# Designing an antibody Fv against the TnpV protein from Bacillota

Target sequence: MMELTYTMQGDYLIPDLALQEEEIHIGKYGMLRRTFLKNHRKGTYASLMMSGKLNSHLMEIDRIAKERIETITTKLLENNPAPDKAIDPMGWTGHMNNLRHSAEESVLTELVYS

Starting antibody, VH then VL, each numbered sequentially and serving as the first parent sequence: VH: EVQLQESGPSLVKPSQTLSLTCSVTGDSLFDIHQSWIRKFPGNKLEYMGYIFLSGTTNYHPSLKSRISITRDTSKNQHYLQLSSVTTEDTATYYCANLLDGYWGEGTLVTVSA VL: DIVLTQSPATLSVTPGDSVSLSCRASQSIGYALHWYQQKSHESPRLLIKYASILESGIPSRFSGSGSGTDFTLSINSVETEDFGMYFCQQSKSGLYTFGGGTKLEIK

Predicted complex (target, then binder):
């Protein structure tokens, strides 16, 4: 049985589990974006925080990044086929990881670290 | 479908500030990544910089002391300012969304006395 | 800066010829290379993204290949509307750069 705990936020008592769920909704690329802004774009970070738009921005970046990575990886695979998985399973895994890593690097540069 | 259009003066005197406007119509994706590129005589393209969805900017190091890219999202416009121009800044200036491959028509800016 | 070196500077061909244009990056850029066509008095037109992905509406006679540092744009059976300038552009770095261009002209 999970123990429910609470934190005071202004005049309201908010369950701690709800706060953890909001961090989960930001996602991997949203979290990377937050770290990037906090460390390298402090003025923008402060502006988004003060306007109340930080979390919505991070969630939007995460969503767009995931969509673009999947699209780019899929299209790269169509034009750069993998070795036959049954014949060369390690070659297949390496190829697929390389394509996804390349797509991810592009999306990080283009969206997350912009 | 997205359309971009550059506007501003076609003639600027040396030492003045070149100011251009990019007007965007169509898709709300305009805000994601908006770039300025210029083409010199002799067909050389130079990436000048961008403004991103969050308002963050990134500028070519050779221009960093002279360039400013800003936006007004309520008007669907973004702006280029290049200060202290010389005749070497004479070029055709383009606004573009390079992520999706949309370019404006370009505007020739001549810097001369 | 990531320098993109295009070769040849000029390529003179007869319509119907098949050609290849080269772009070489000064460091590895993975697949983050894009190809543009620019005809006289027109804006650049995106042909290929991420080395090999053909943009919608671009004829299938255009294709791209390569990764890392060496990239090729190929045109199978050049048509008269294909003459003009061709540029490569990298997006590996947040400071994007363009190649010097290849002029495709009628022989």
């Amino acid at each position: 049985m999970m123990e429910l705990t609470y934190t005071m936020q202004g005049d309201y008592l908010i369950p701690d589990l709800a706060l953890q769920e909001e961090e989960i909704h930001i996602g991997k690329y949203g979290m990377l974006r937050r770290t990037f802004l906090k460390n390298h774009r402090k003025g923008t970070y402060a502006s988004l925080m003060m306007s109340g738009k930080l979390n919505s921005h991070l969630m939007e970046i995460d969503r767009i990044a995931k969509e673009r990575i999947e699209t780019i990886t899929t299209k790269l695979l169509e034009n750069n086929p993998a070795p036959d998985k049954a014949i060369d399973p390690m070659g297949w895994t390496g190829h697929m990881n390389n394509l996804r890593h390349s797509a991810e690097e592009s999306v990080l540069t283009e969206l997350v670290y912009s | 479908e997205v359309q971009l259009q550059e506007s501003g003066p076609s003639l600027v005197k040396p030492s003045q500030t070149l100011s251009l406007t990019c007007s965007v119509t169509g898709d709300s994706l305009f805000d994601i990544h908006q770039s300025w590129i210029r083409k010199f005589p002799g067909n050389k393209l130079e990436y000048m910089g961008y403004i991103f969805l969050s308002g963050t900017t990134n500028y070519h190091p050779s221009l960093k002391s002279r360039i400013s890219i800003t936006r007004d999202t309520s008007k669907n416009q973004h702006y280029l300012q290049l200060s202290s121009v010389t005749t070497e800044d004479t070029a055709t200036y383009y606004c573009a969304n390079l992520l999706d491959g949309y370019w404006g028509e370009g505007t020739l800016v001549t810097v001369s006395a | 800066d990531i320098v993109l070196t295009q070769s040849p500077a000029t390529l003179s061909v007869t319509p119907g010829d098949s050609v290849s244009l080269s772009c070489r990056a000064s460091q590895s850029i993975g697949y983050a290379l894009h190809w543009y066509q620019q005809k006289s008095h027109e804006s650049p037109r995106l042909l290929i993204k991420y080395a090999s992905i053909l943009e919608s509406g671009i004829p299938s006679r255009f294709s791209g290949s390569g990764s890392g540092t060496d990239f090729t744009l190929s045109i199978n059976s050049v048509e008269t509307e294909d003459f003009g300038m061709y540029f490569c552009q990298q997006s590996k770095s947040g400071l994007y750069t363009f190649g010097g261009g290849t002029k495709l002209e009628i022989k």

Both the structures and the changes in binding described here are a computational model's predictions; none of them has been observed in an experiment.

## Trial 1: VH Y50H with VL Y31H/Y96K

This trial combines VH Y50H with VL Y31H/Y96K, and the triple mutant is predicted to bind far more weakly than the parent sequence. In the parent, VH Y50 packs against target S114, VL Y31 lies against target L76, L99 and S102, and VL Y96 only grazes target E110. With all three changed, the model finds no placement it can trust, so the new contacts cannot be read. Histidine is more polar than tyrosine and may suit the greasy L76 and L99 less well, but the three mutations are not separated. The parent stays.

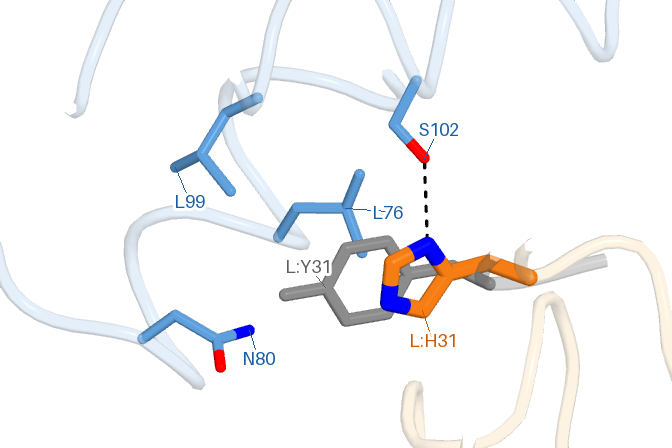
VL Y31H near target residues L76, N80, L99 and S102, with the old side chain in gray, the new one in orange and the target's residues in blue. Here and below, any dashes link polar atoms that lie close in one sampled model; a bond that most other predictions lack is treated as absent in the text.

## Trial 2: VH Y50S with VL S91Y/K92R

VH Y50S joins VL S91Y/K92R here, and the predicted effect is strongly negative. VL S91 hydrogen-bonds to target E110 in the parent, while VL K92 forms a salt bridge with target E105 and a backbone hydrogen bond to T109. The variant has no reliable modelled pose. K92R keeps the positive charge, so a more likely source of trouble is the bulk of tyrosine where a small serine sat, though this trial cannot prove it. The parent is unchanged.

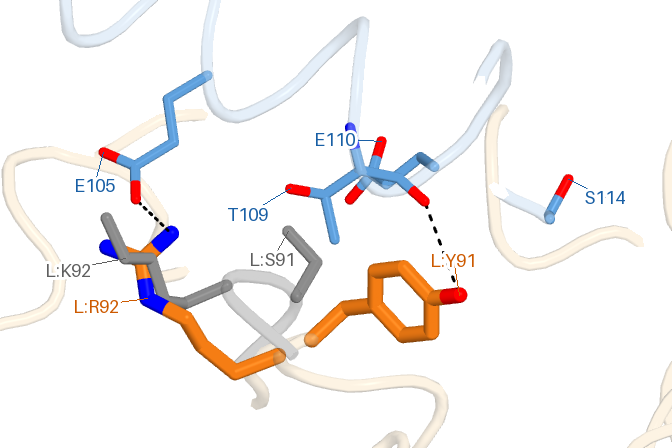
VL S91Y/K92R near target residues E105, T109, E110 and S114.

## Trial 3: VH L99N with VL Y50R/S91R

With VH L99N and VL Y50R/S91R together, the design is expected to be a much weaker binder. VH L99 packs on target E110. VL Y50 covers target I72, S106 and E110 and also hydrogen-bonds to E110, the residue that S91 contacts too. Two arginines near an acidic residue might look attractive, yet the model cannot place this variant with confidence. Losing the aromatic surface of Y50 is one possible reason. The parent remains in place.

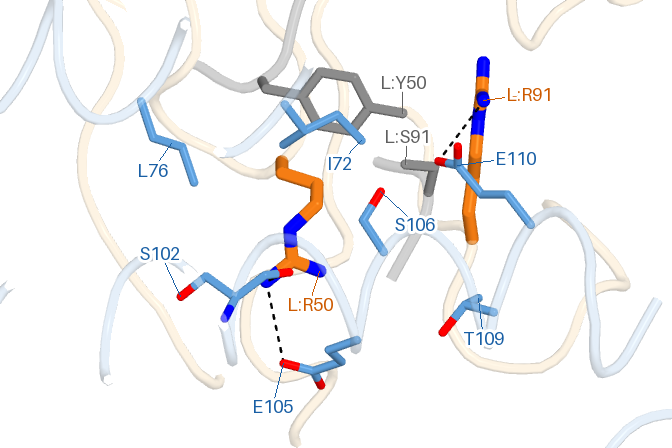
VL Y50R/S91R near target residues I72, L76, S102, E105, S106, T109 and E110.

## Trial 4: VH S54D

VH S54D is tested alone, and the modelled interaction gets much weaker. S54 hydrogen-bonds to target R33 in the parent. Aspartate's negative charge should in principle suit an arginine, but the predicted complex loses its definition. The contacts do not explain why, and S54 is retained.

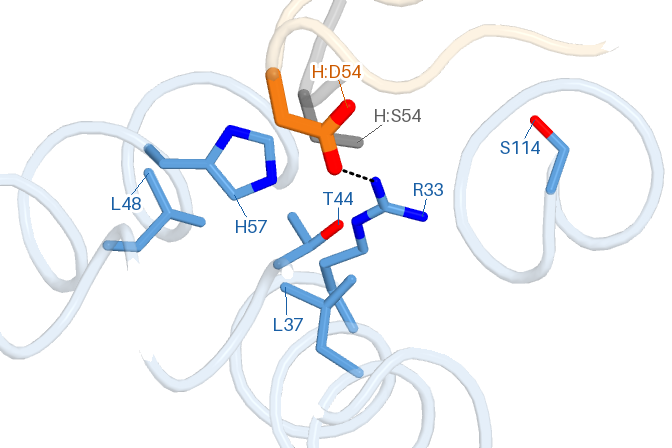
VH S54D near target residues R33, L37, T44, L48, H57 and S114.

## Trial 5: VH I32F with VL Y31L/A32N

The mutations are VH I32F and VL Y31L/A32N, and the combination is predicted to bind more tightly. VH I32 packs on target L111; F32 reaches I64 as well. VL L31 keeps the packing on L76 but gives up L99 and S102. The largest change is at VL 32, where alanine barely meets S106, while N32 hydrogen-bonds to the side chains of S106, T109 and E110 and to the backbone of S106.

Elsewhere, VH T56 gains a hydrogen bond to T44 but loses its packing on R41 and T44, and VH Y50 loses its packing on S114. VL Y50 adds a hydrogen bond to R68, and the backbone of VL S52 one to N79. Asparagine's polar side chain probably suits this polar patch, but no variant isolates it. All three mutations carry forward into the new parent sequence.

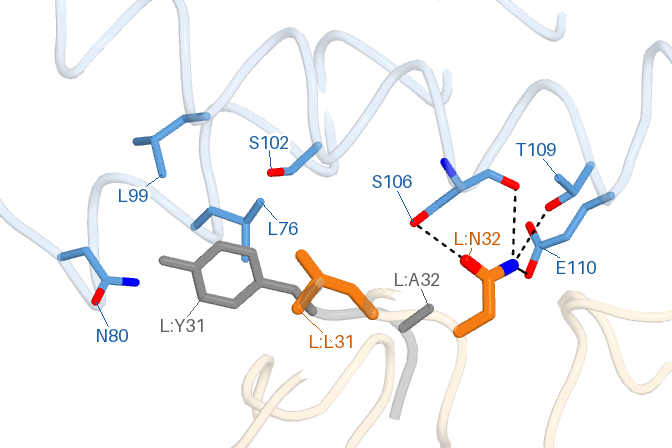
VL Y31L/A32N near target residues L76, N80, L99, S102, S106, T109 and E110.

## Trial 6: VH Y50K/D100M with VL S91E

VH Y50K/D100M and VL S91E go in together, bringing a large predicted loss. In the parent, VH Y50 now has only slight contact with S114, VH D100 forms a salt bridge with target R68, and VL S91 both packs on and hydrogen-bonds to E110. No dependable pose emerges for the variant. The charges offer a plausible reason: M100 cannot pair with R68, and E91 brings a second negative charge towards E110. The parent is kept.

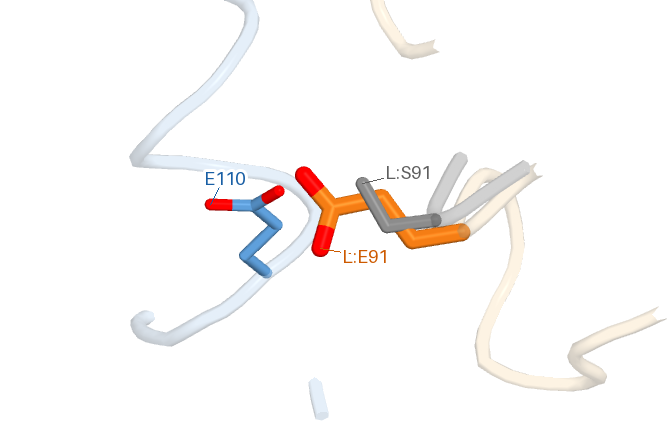
VL S91E near target residue E110, with the variant laid onto the earlier design's pose.

## Trial 7: VH S54N/L99R with VL I53E

This trial pairs VH S54N/L99R with VL I53E, and the result is expected to be a far weaker binder. VH S54 sits loosely near R33, T44 and H57. VH L99 packs on E110 while its backbone hydrogen-bonds to R68, and VL I53 packs on I72, K75 and L76. The model gives no trustworthy arrangement after the change. Putting charged side chains in place of two hydrophobic ones may be costly, but the mutations are not tested apart. The parent stands.

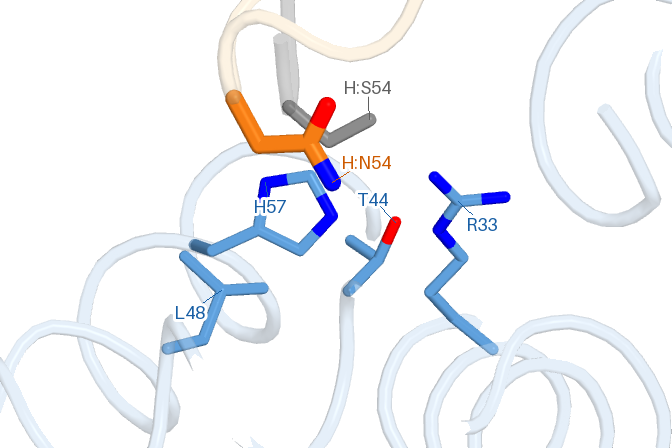
VH S54N near target residues R33, T44, L48 and H57, with the variant laid onto the earlier design's pose.

## Trial 8: VL N32P/S52Y/S91I

VL N32P/S52Y/S91I is a change in the light chain only, and it is predicted to bind much more weakly. Here the new contacts can be read. P32 still packs on S106, T109 and E110 but loses every hydrogen bond N32 made. I91 keeps its packing on E110 without the hydrogen bond, and Y52 only brushes N79, losing the backbone hydrogen bond.

VH Y50 gains a hydrogen bond to the backbone of S114, and other heavy-chain packing is rearranged. The likely lesson is that packing alone does not replace the lost polar contacts. None of the three is adopted.

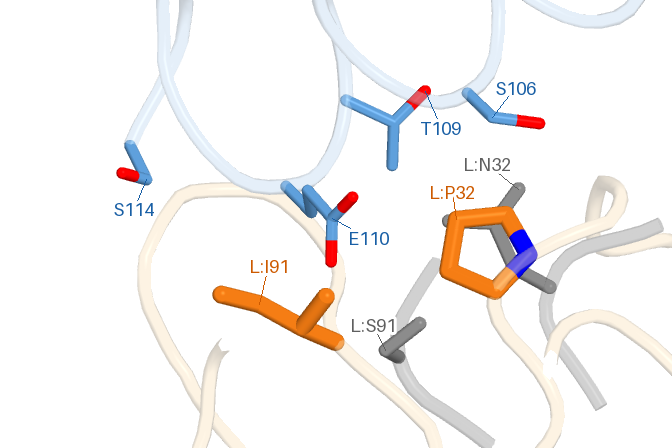
VL N32P/S91I near target residues S106, T109, E110 and S114.

## Trial 9: VL Y50N

VL Y50N is a single mutation, and its predicted effect is strongly negative. Y50 hydrogen-bonds to R68 and E110 and packs on I72, S106 and E110. With N50 the model no longer commits to a binding arrangement. Asparagine is polar but smaller and lacks the aromatic ring, which probably matters against I72. Because nothing else changes, the loss belongs to this position, and Y50 stays.

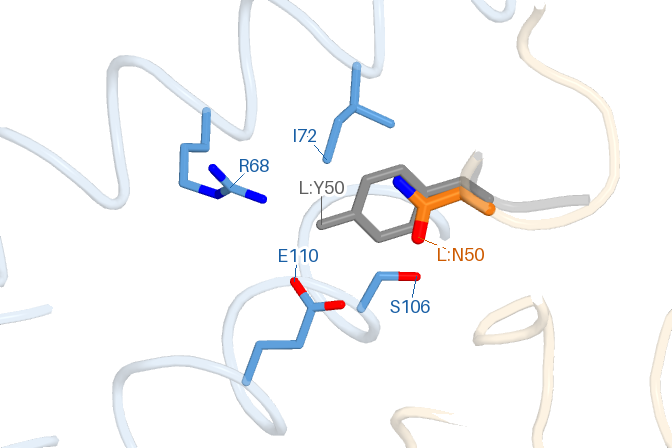
VL Y50N near target residues R68, I72, S106 and E110, with the variant laid onto the earlier design's pose.

## Trial 10: VH S54D

VH S54D returns, now in the parent sequence from trial 5, and a large predicted loss follows again. S54 makes only light contact with R33, T44 and H57 in this parent. D54 yields no pose worth interpreting, and the contacts again leave the result unexplained. Serine remains.

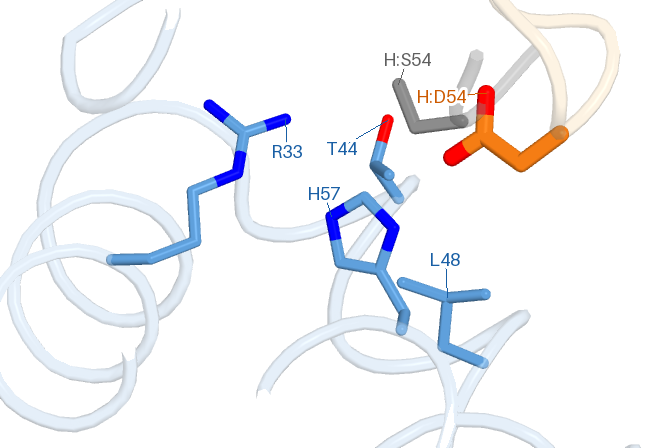
VH S54D near target residues R33, T44, L48 and H57, with the variant laid onto the earlier design's pose.

## Trial 11: VH Y50Q/D100E with VL K92T

Combining VH Y50Q/D100E with VL K92T gives a modelled interaction that is weaker than the parent's. The binder shifts on the target. Q50 has no lasting contact, E100 barely reaches R68 despite keeping the negative charge, and T92 touches T109 only lightly where K92 packed on it. VH L99 gains packing on R68 but loses its backbone hydrogen bond there. The weakened D100–R68 pairing is a reasonable suspect, though not an isolated one. The parent is not replaced.

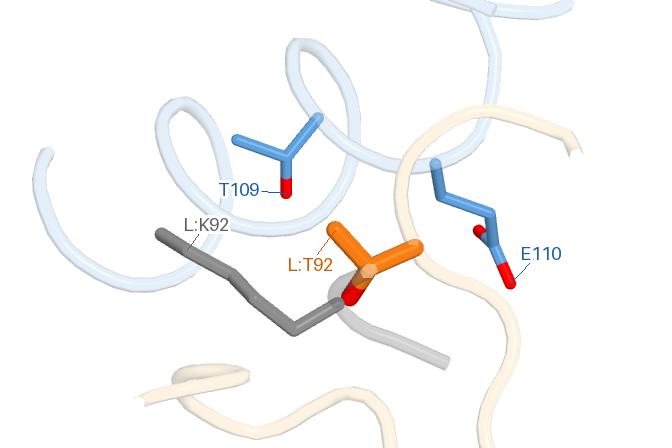
VL K92T near target residues T109 and E110.

## Trial 12: VL K92R

VL K92R is made alone this time, and the design is predicted to bind more tightly. K92 packs on T109 in the parent; R92 keeps that contact, packs on E105 and forms a salt bridge with it. VL N32 loses its hydrogen bond to T109. Arginine's positive charge plausibly suits the acidic E105. R92 joins the parent sequence.

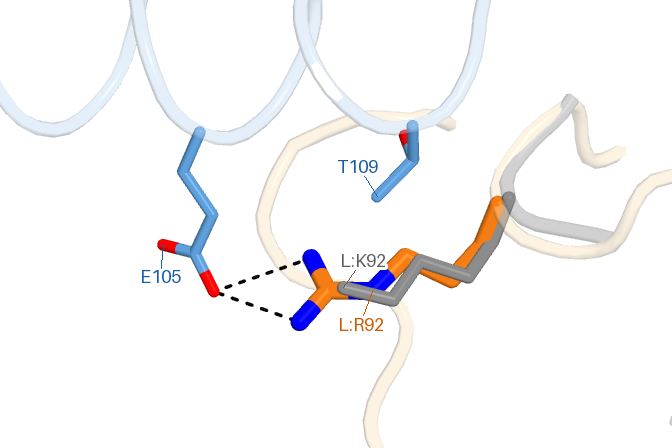
VL K92R near target residues E105 and T109.

## Trial 13: VH S54D

VH S54D is tried on the parent carrying R92, and it is expected to be a much weaker binder. The modelled binder takes up a different pose, in which D54 has no lasting contact with the target. That fits a loss, but does not show why one added charge should displace the antibody. The parent keeps S54.

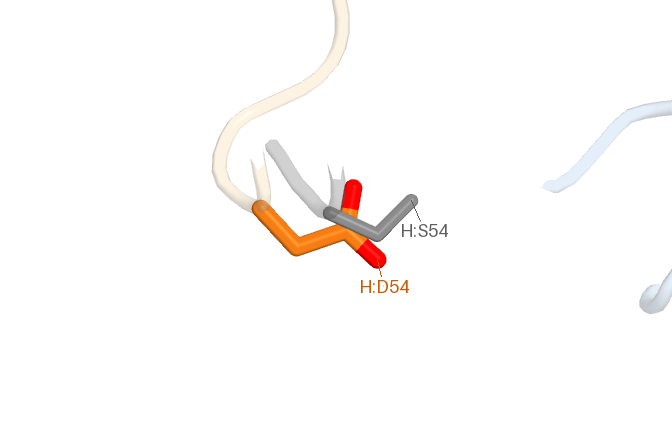
VH S54D with the old binder laid onto the new pose, where no target residue is close enough to be drawn.

## Trial 14: VH L99F with VL S91L/Y96R

VH L99F and VL S91L/Y96R are combined, and the predicted loss is large. L99 packs on E110 and its backbone hydrogen-bonds to R68, S91 hydrogen-bonds to E110, and Y96 lies at the edge of E110. The variant's pose is too uncertain to interpret. L91 cannot make the hydrogen bond of S91, which may contribute. The parent is unaltered.

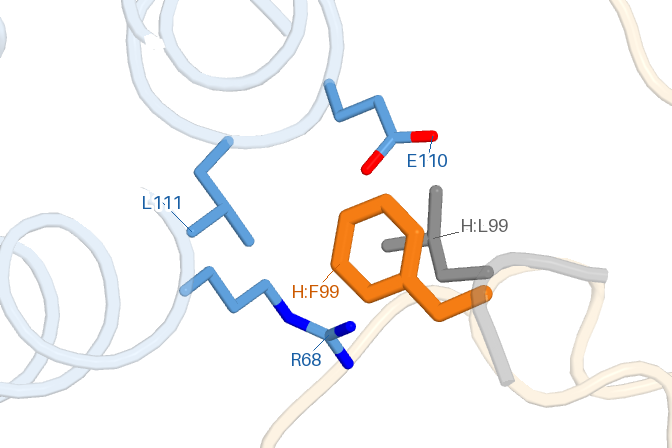
VH L99F near target residues R68, E110 and L111.

## Trial 15: VH H33K/S54D/T56S

VH H33K/S54D/T56S changes three heavy-chain positions, and the predicted effect is positive. H33 has no steady contact in the parent, whereas K33 hydrogen-bonds to S114 and to the backbone of E110. D54 now forms a salt bridge with R33 and packs on T44 and H57. S56 barely meets T44, giving up T56's hydrogen bond there and its packing on R41. VH L53 gains packing on E60, while F52 loses R33.

Opposite charges at D54 and R33 plausibly help in this setting. Since S54D fails alone, its companions seem to matter, but which one does is unresolved. All three mutations enter the parent sequence.

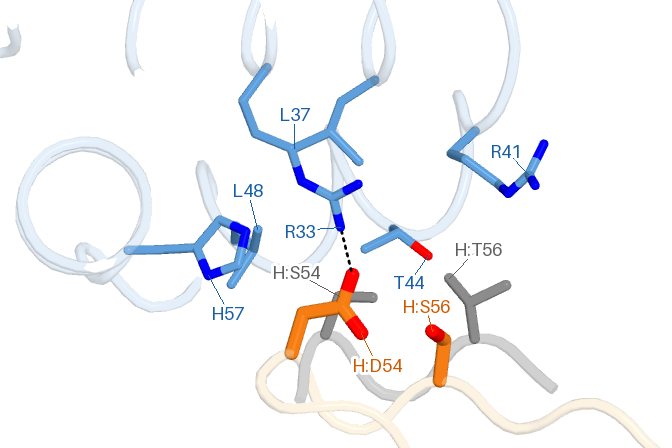
VH S54D/T56S near target residues R33, L37, R41, T44, L48 and H57.

## Trial 16: VL S52K/I53W/R92V

VL S52K/I53W/R92V is built on that parent, and it is predicted to bind far more weakly. The pose shifts. W53 packs on L76, N80, H95, N98, L99 and S102 and hydrogen-bonds to S102, but K52 loses the backbone hydrogen bond to N79 and V92 touches nothing steadily. VH K33 gains a salt bridge with E110, while VL L31 loses L76. Uncharged valine cannot pair with E105, a likely part of the cost, and the broad new contacts of W53 do not make up for the whole. The parent is retained.

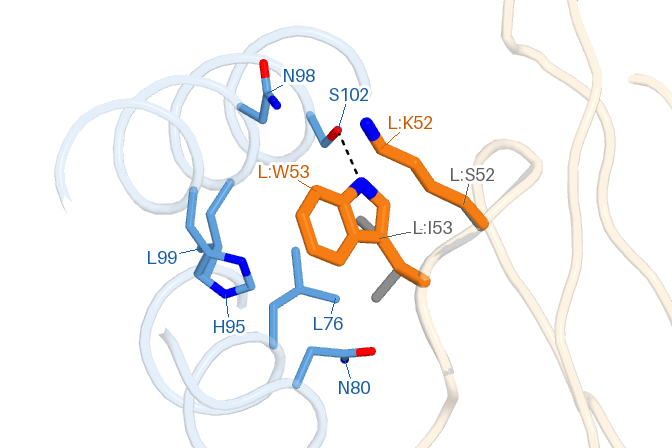
VL S52K/I53W near target residues L76, N80, H95, N98, L99 and S102, with the old binder laid onto the new pose.

## The final design

The best design overall is the one from trial 15, carrying VH I32F/H33K/S54D/T56S and VL Y31L/A32N/K92R. It is predicted to bind far more tightly than the starting antibody, with a confidently modelled interface.

Final antibody, VH then VL: VH: EVQLQESGPSLVKPSQTLSLTCSVTGDSLFDFKQSWIRKFPGNKLEYMGYIFLDGSTNYHPSLKSRISITRDTSKNQHYLQLSSVTTEDTATYYCANLLDGYWGEGTLVTVSA VL: DIVLTQSPATLSVTPGDSVSLSCRASQSIGLNLHWYQQKSHESPRLLIKYASILESGIPSRFSGSGSGTDFTLSINSVETEDFGMYFCQQSRSGLYTFGGGTKLEIK

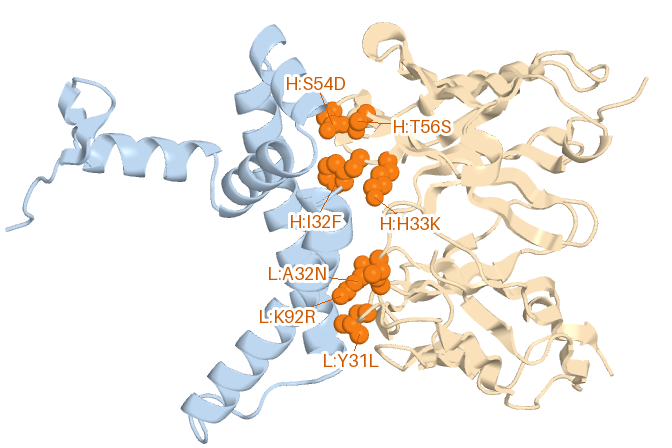
The whole final complex, with the target in pale blue, the binder in pale orange and the side chains that differ from the start as orange spheres.

## What this target wants from a binder

The predictions favor a light chain that meets the target's E105–E110 stretch with matched polar and charged groups. VL Y50 is the clearest requirement: it joins aromatic packing to hydrogen bonds, and Y50N alone is very costly. VL R92 is the clearest improvement, pairing with E105. VL N32 and a small, polar S91 also look well suited, and every larger replacement tried at 91 accompanies a loss, though always with other mutations.

On the heavy chain, the model favors hydrophobic F32 and F52 near L111, L99 beside E110, and an acidic D100 facing R68. Replacements at L99 and D100 never help, but none is tested alone. K33 and D54 work as part of a set; S54D by itself is best avoided. VH Y50 is harder to judge, because its contact is slight in later parents and its mutations always come with others.

Around target I72 and L76, hydrophobic VL L31 and I53 fit the modelled surface. What to avoid, on these predictions, is giving up a matched charge or hydrogen bond for bulk alone, or assuming that an opposite charge will help without support from its neighbors.